Researcher: How does a nanobody grip a site that mixes acidic side chains with tyrosines and exposed hydrocarbon? The target is N-alpha-acetyltransferase 40 from Psathyrellaceae, possibly just one domain.

Target: MVGSSLGYDPPAKRDEIFHRLSRFILVYKSPLEEGEAQKLVAYSTFRFDREDEDNVVYCYELQVDEIMRGVGIGRKLMGCLESVAEAYGMDKVMLTNLANEKAFRFYMQCGFKVDESSPSLYGEEVDYEILSKVVSGADL

Starting nanobody: QVQLQESGGGLVQAGGSLRLSCAASGNFLSLLLMGWYRQAPGKEREFVAAILLLGGTSYADSVKGRFTISRDNAKNTVYLQMNSLKPEDTAVYYCASGFRRYWGQGTQVTVSS

Modeller: It has to cover the greasy surfaces while accommodating the charges. All structures and binding changes here are computed, not measured in the lab. Numbering runs sequentially along each chain, without an antibody scheme.

Researcher: What do the binder substitutions L32P, S58T and F99N do?

Modeller: The predicted effect is strongly positive, making this mutant the baseline. In CDR1, P32 touches the target's Y60 as well as Y58. In CDR2, T58 adds packing against target L98 and hydrogen-bonds to the D127 backbone. In CDR3, N99 largely gives up phenylalanine's contacts with target M94, S117 and I130. The pose shifts too, so no single substitution earns the credit.

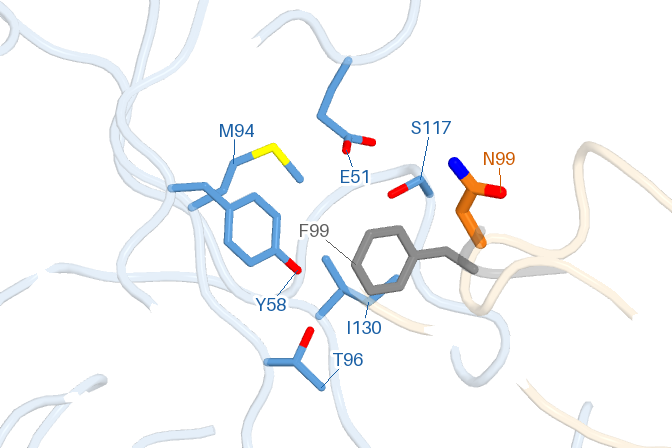
F99N near target M94, S117 and I130, with the old side chain gray, the new one orange and target residues blue. In every panel, a dashed line is a polar contact in that particular model; only those that persist from model to model count as bonds in the text.

Researcher: What about P32I with T58S?

Modeller: That ranks worse. I32 still meets both target tyrosines, but S58 loses the packing on target L98 and D127, and the pose moves. Proline's rigidity or threonine's methyl group may be what is missed.

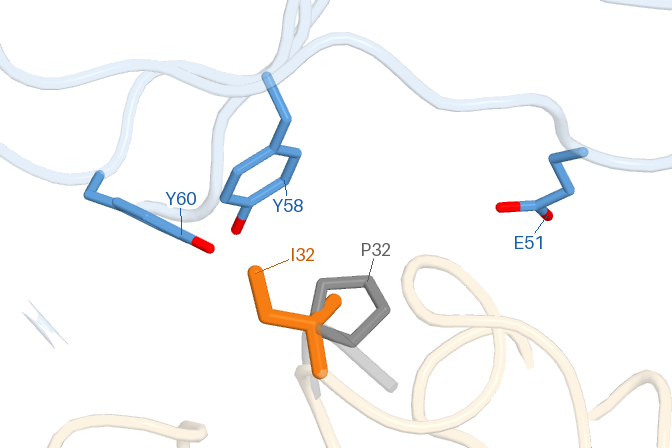
P32I beside target E51, Y58 and Y60.

Researcher: And L33F in CDR1, with L52W and Y59F in CDR2?

Modeller: This is computed to be highly unfavorable, with no reliable pose. In the baseline, L33 rests on target T96 and Y128, and L52 on target M1, T96 and L98, while Y59 only grazes target D127. Larger rings may not fit where the leucines sit.

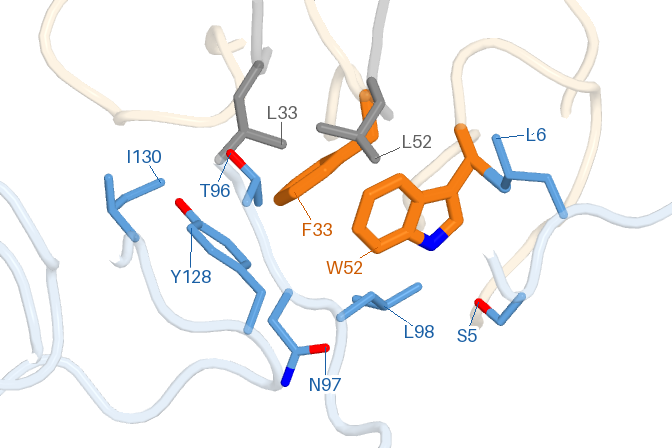
L52W and L33F with target T96, L98 and Y128.

Researcher: Suppose those leucines shrink, with L33S and L52S?

Modeller: The mutant ranks far worse, and its placement is again uncertain. Small, polar serines would probably leave the surface around target T96 poorly covered.

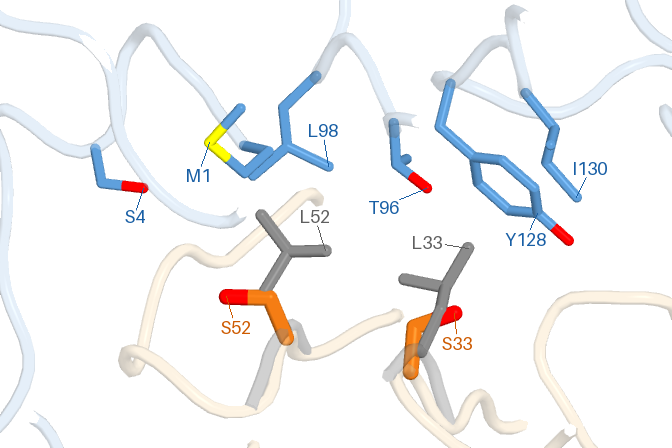
L33S and L52S, overlaid on the earlier pose, near target T96, L98 and Y128.

Researcher: How about S30D in CDR1, with G98A and N99I in CDR3?

Modeller: They are predicted to be very damaging. D30 replaces serine's hydrogen bond to target R47 with a salt bridge, but lies near the like-charged D49. Binder L53 also loses R47. A98 keeps its backbone bond to target Y128, and I99 packs against target S117 and I130. Repulsion may outweigh these added contacts.

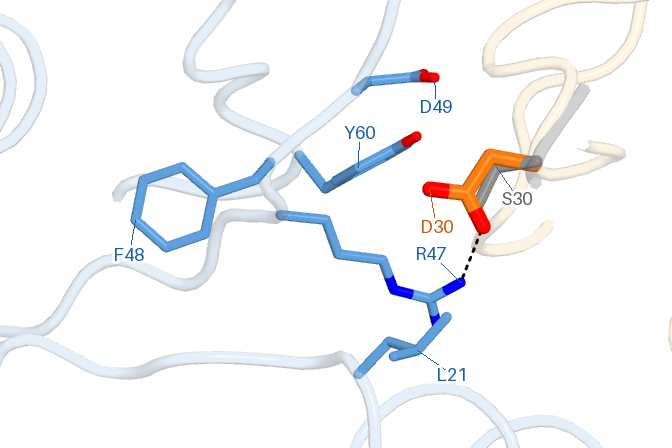
S30D near target R47 and D49.

Researcher: What happens with L54H and Y59I in CDR2, plus G98Y?

Modeller: They are predicted to be tolerated, ranking about level, and the baseline stays. H54 retains leucine's contacts with target Y60 and E61 but loses E16 and I17. I59 remains peripheral. Y98 keeps the backbone bond, adds a hydrogen bond to target E51 and lies against target Y58 and I130. Gains and losses may cancel.

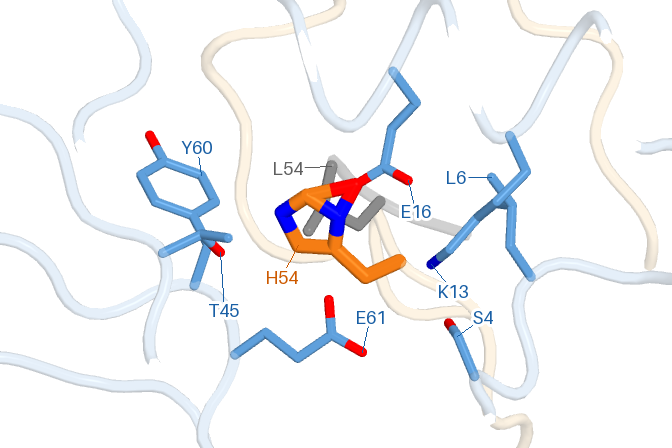
L54H among target E16, Y60 and E61.

Researcher: And L53P with T58S, both in CDR2?

Modeller: The pair is far inferior by the score. P53 keeps target E16 and Y60 but loses leucine's reach to R47. S58 preserves threonine's contacts this time, so suspicion falls on proline, which also constrains the loop.

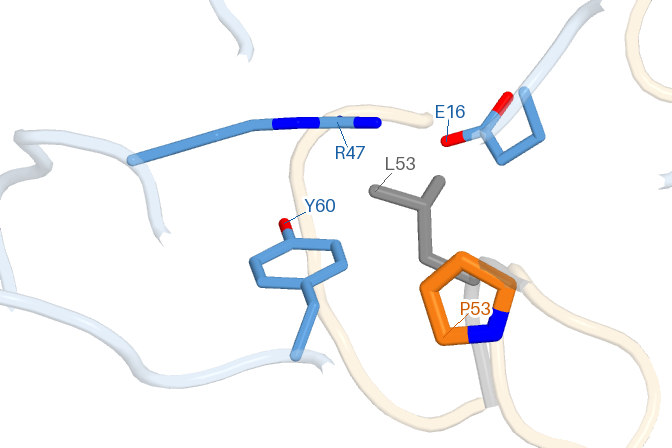
L53P with target E16, R47 and Y60.

Researcher: What of L53F and G56V in CDR2, together with G98A?

Modeller: The predicted effect is strongly negative, and no convincing complex emerges. Baseline L53 sits among target E16, R47 and Y60, while G56 just brushes target S4 and L98. All three substitutions add bulk, so crowding is plausible, though position 98 has accepted tyrosine.

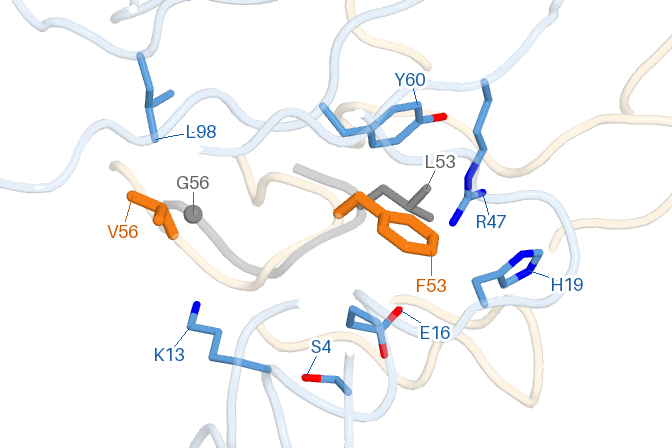
L53F and G56V near target E16, R47, Y60 and L98.

Researcher: How does S30R fare with L52P and G55H in CDR2?

Modeller: It ranks worse. R30 forms a salt bridge with target E16, but brings positive charge near R47, serine's former partner. P52 holds only target L98, losing M1 and T96, and H55 makes merely glancing contacts. Either repulsion or thinner packing could be responsible.

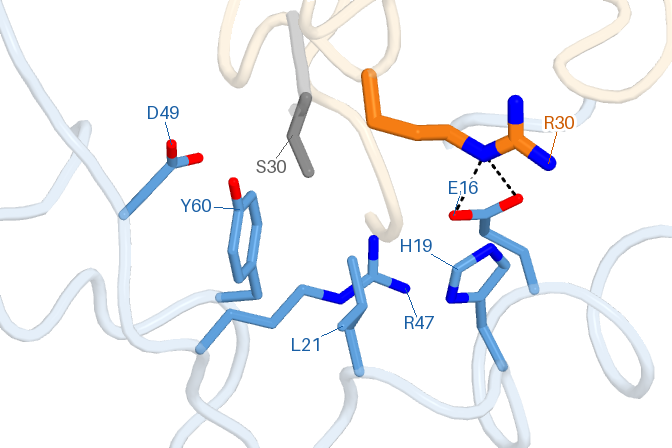
S30R near target E16 and R47.

Researcher: And P32R with G98K?

Modeller: These are computed to be very unfavorable, leaving no trustworthy pose. Positive charges might seem suited to an acidic site, but P32 and G98 face target tyrosines, where long charged chains may be hard to accommodate.

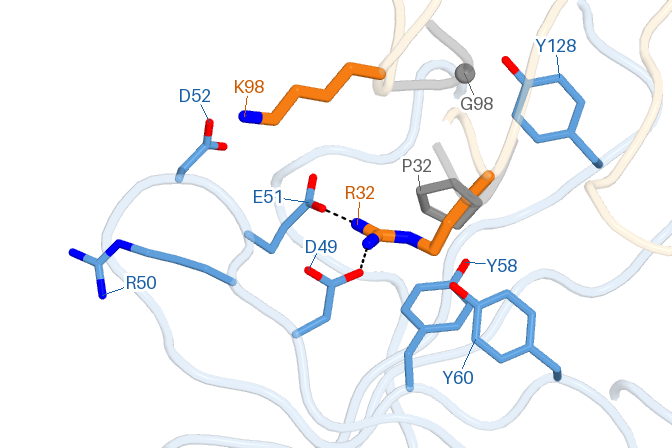
P32R and G98K with target E51, Y58, Y60 and Y128.

Researcher: What about L52Y, with R101Y in CDR3?

Modeller: That mutant ranks far worse and cannot be placed with confidence. It removes R101's salt bridge to target D52 and puts a ring where leucine meets target T96 and L98. Either could matter.

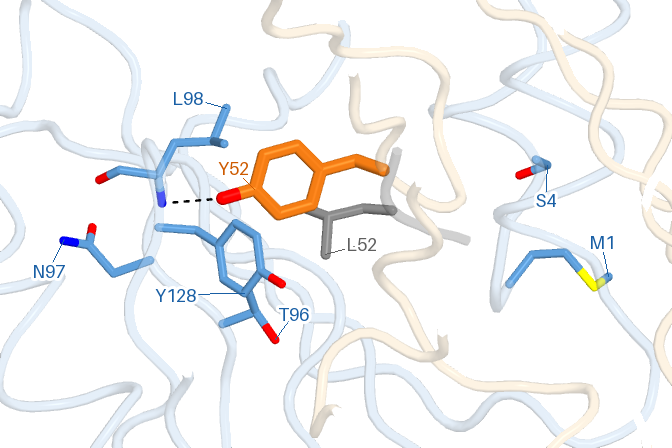
L52Y beside target T96 and L98.

Researcher: Take G55A, T58N and Y59N, all in CDR2.

Modeller: The predicted effect is negative. Positions 55 and 59 hardly reach the target before or after. N58 keeps the hydrogen bond to the target's D127 backbone but loses the packing on L98 and D127, suggesting that threonine offers more than a polar group.

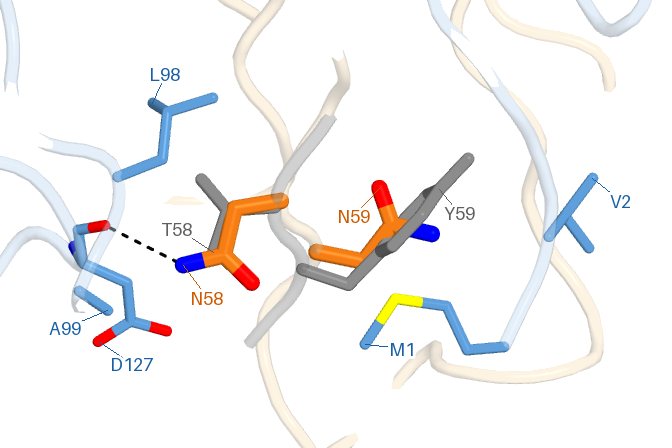
T58N and Y59N near target L98 and D127.

Researcher: What comes of combining P32R, L52Y and L54E?

Modeller: They are predicted to be severely damaging. R32 gains a salt bridge to target E51, but Y52 leaves target T96 for Y58 and Y60. E54 loses target I17, Y60 and E61 and sits against E16, another acid. One new ion pair apparently cannot offset disturbed packing and repulsion.

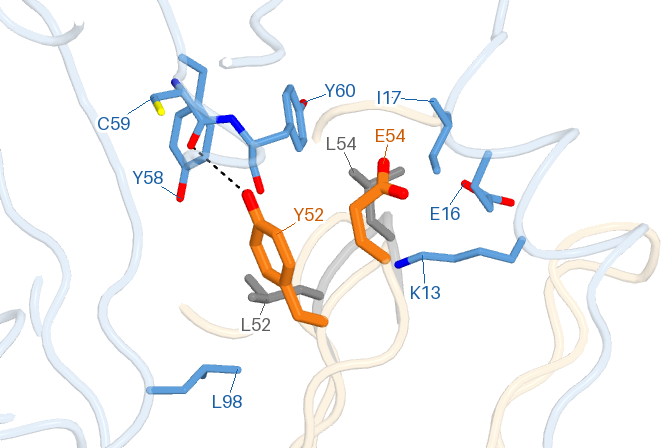
L54E and L52Y with target E16, I17, Y58, Y60 and L98.

Researcher: And L29Y in CDR1 with R100G in CDR3?

Modeller: This mutant is superior by the score and becomes the baseline. L29 touched target D49, and R100 packed on target P119 and formed a salt bridge with E124. Neither replacement keeps a stable contact. Meanwhile, binder L33 gains target I130 and binder L54 gains target T45. The leucines may seat better, though the contacts do not reveal which substitution helps.

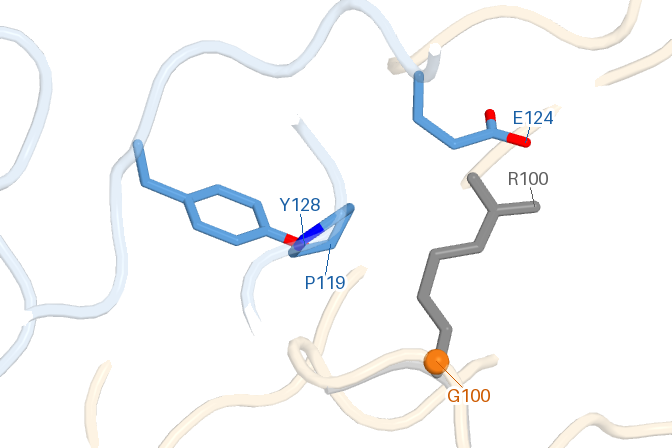
R100G near target P119, E124 and Y128.

Researcher: From there, what do P32Y and L33Q do?

Modeller: The result is computed to be strongly unfavorable, with no dependable pose. Tyrosine may crowd the space proline fills against target Y58 and Y60, while glutamine brings a polar amide to where leucine covers target T96, Y128 and I130.

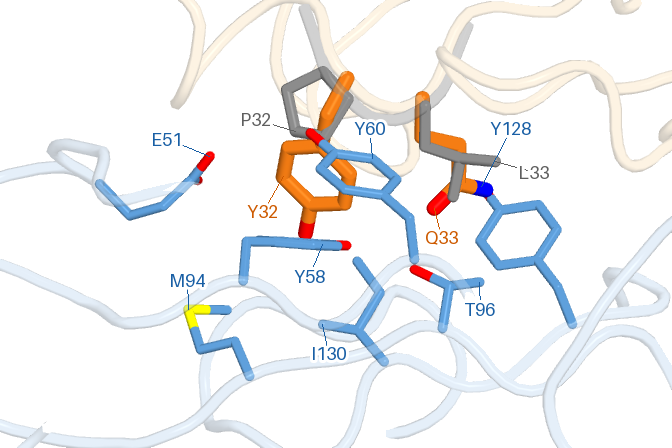
P32Y and L33Q, overlaid on the earlier pose, near target Y58, Y60, T96 and Y128.

Researcher: How about L54D and G55D?

Modeller: They rank worse. Of leucine's five target partners, D54 packs only on Y60, and it approaches the negative E61. Position 55 stays out of contact, and binder T58 loses its bond to the target's D127 backbone. An acid seems ill suited to position 54.

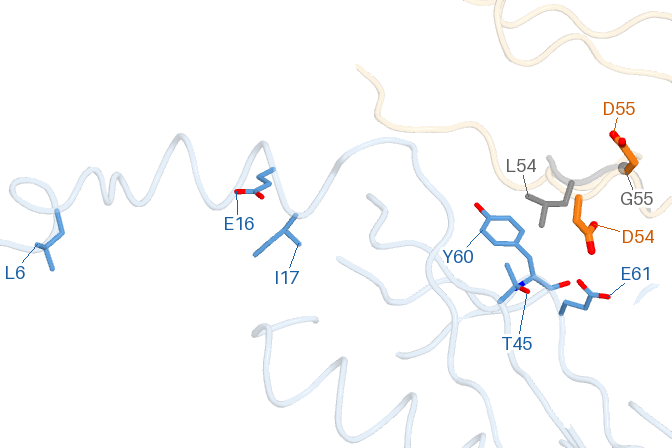
L54D and G55D with target E16, Y60 and E61.

Researcher: Which design is best overall?

Modeller: The one carrying L29Y, L32P, S58T, F99N and R100G. It ranks far better than the start, although its predicted interface is only moderately confident.

Final nanobody: QVQLQESGGGLVQAGGSLRLSCAASGNFYSLPLMGWYRQAPGKEREFVAAILLLGGTTYADSVKGRFTISRDNAKNTVYLQMNSLKPEDTAVYYCASGNGRYWGQGTQVTVSS

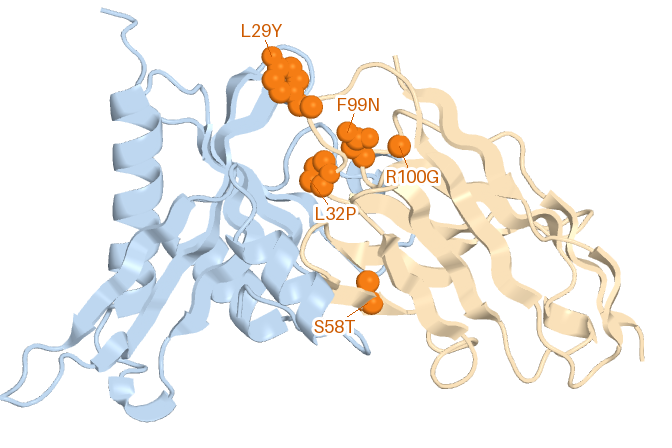
The final complex, with the target pale blue, the binder pale orange and side chains differing from the start as orange spheres.

Researcher: So what does this target want from a binder?

Modeller: The predictions favor medium-sized aliphatic side chains at the center. Binder L33 and L52 cover the patch around target T96, L53 and L54 lie between target E16 and Y60, and compact P32 meets target Y58 and Y60. Binder T58 combines packing on target L98 with a hydrogen bond to the D127 backbone.

Around these, the binder's framework F47 and Y37 and the G98 backbone engage target Y128, while binder R45 and R101 pair with target E124 and D52.

The predictions discourage rings or polar groups at binder positions 33 and 52, long or bulky residues at 32, acids at 54 and either charge at 30. Since substitutions always came in groups, these preferences are inferences. Still, new salt bridges repeatedly fail to rescue a mutant, so preserving the hydrophobic fit appears to come first.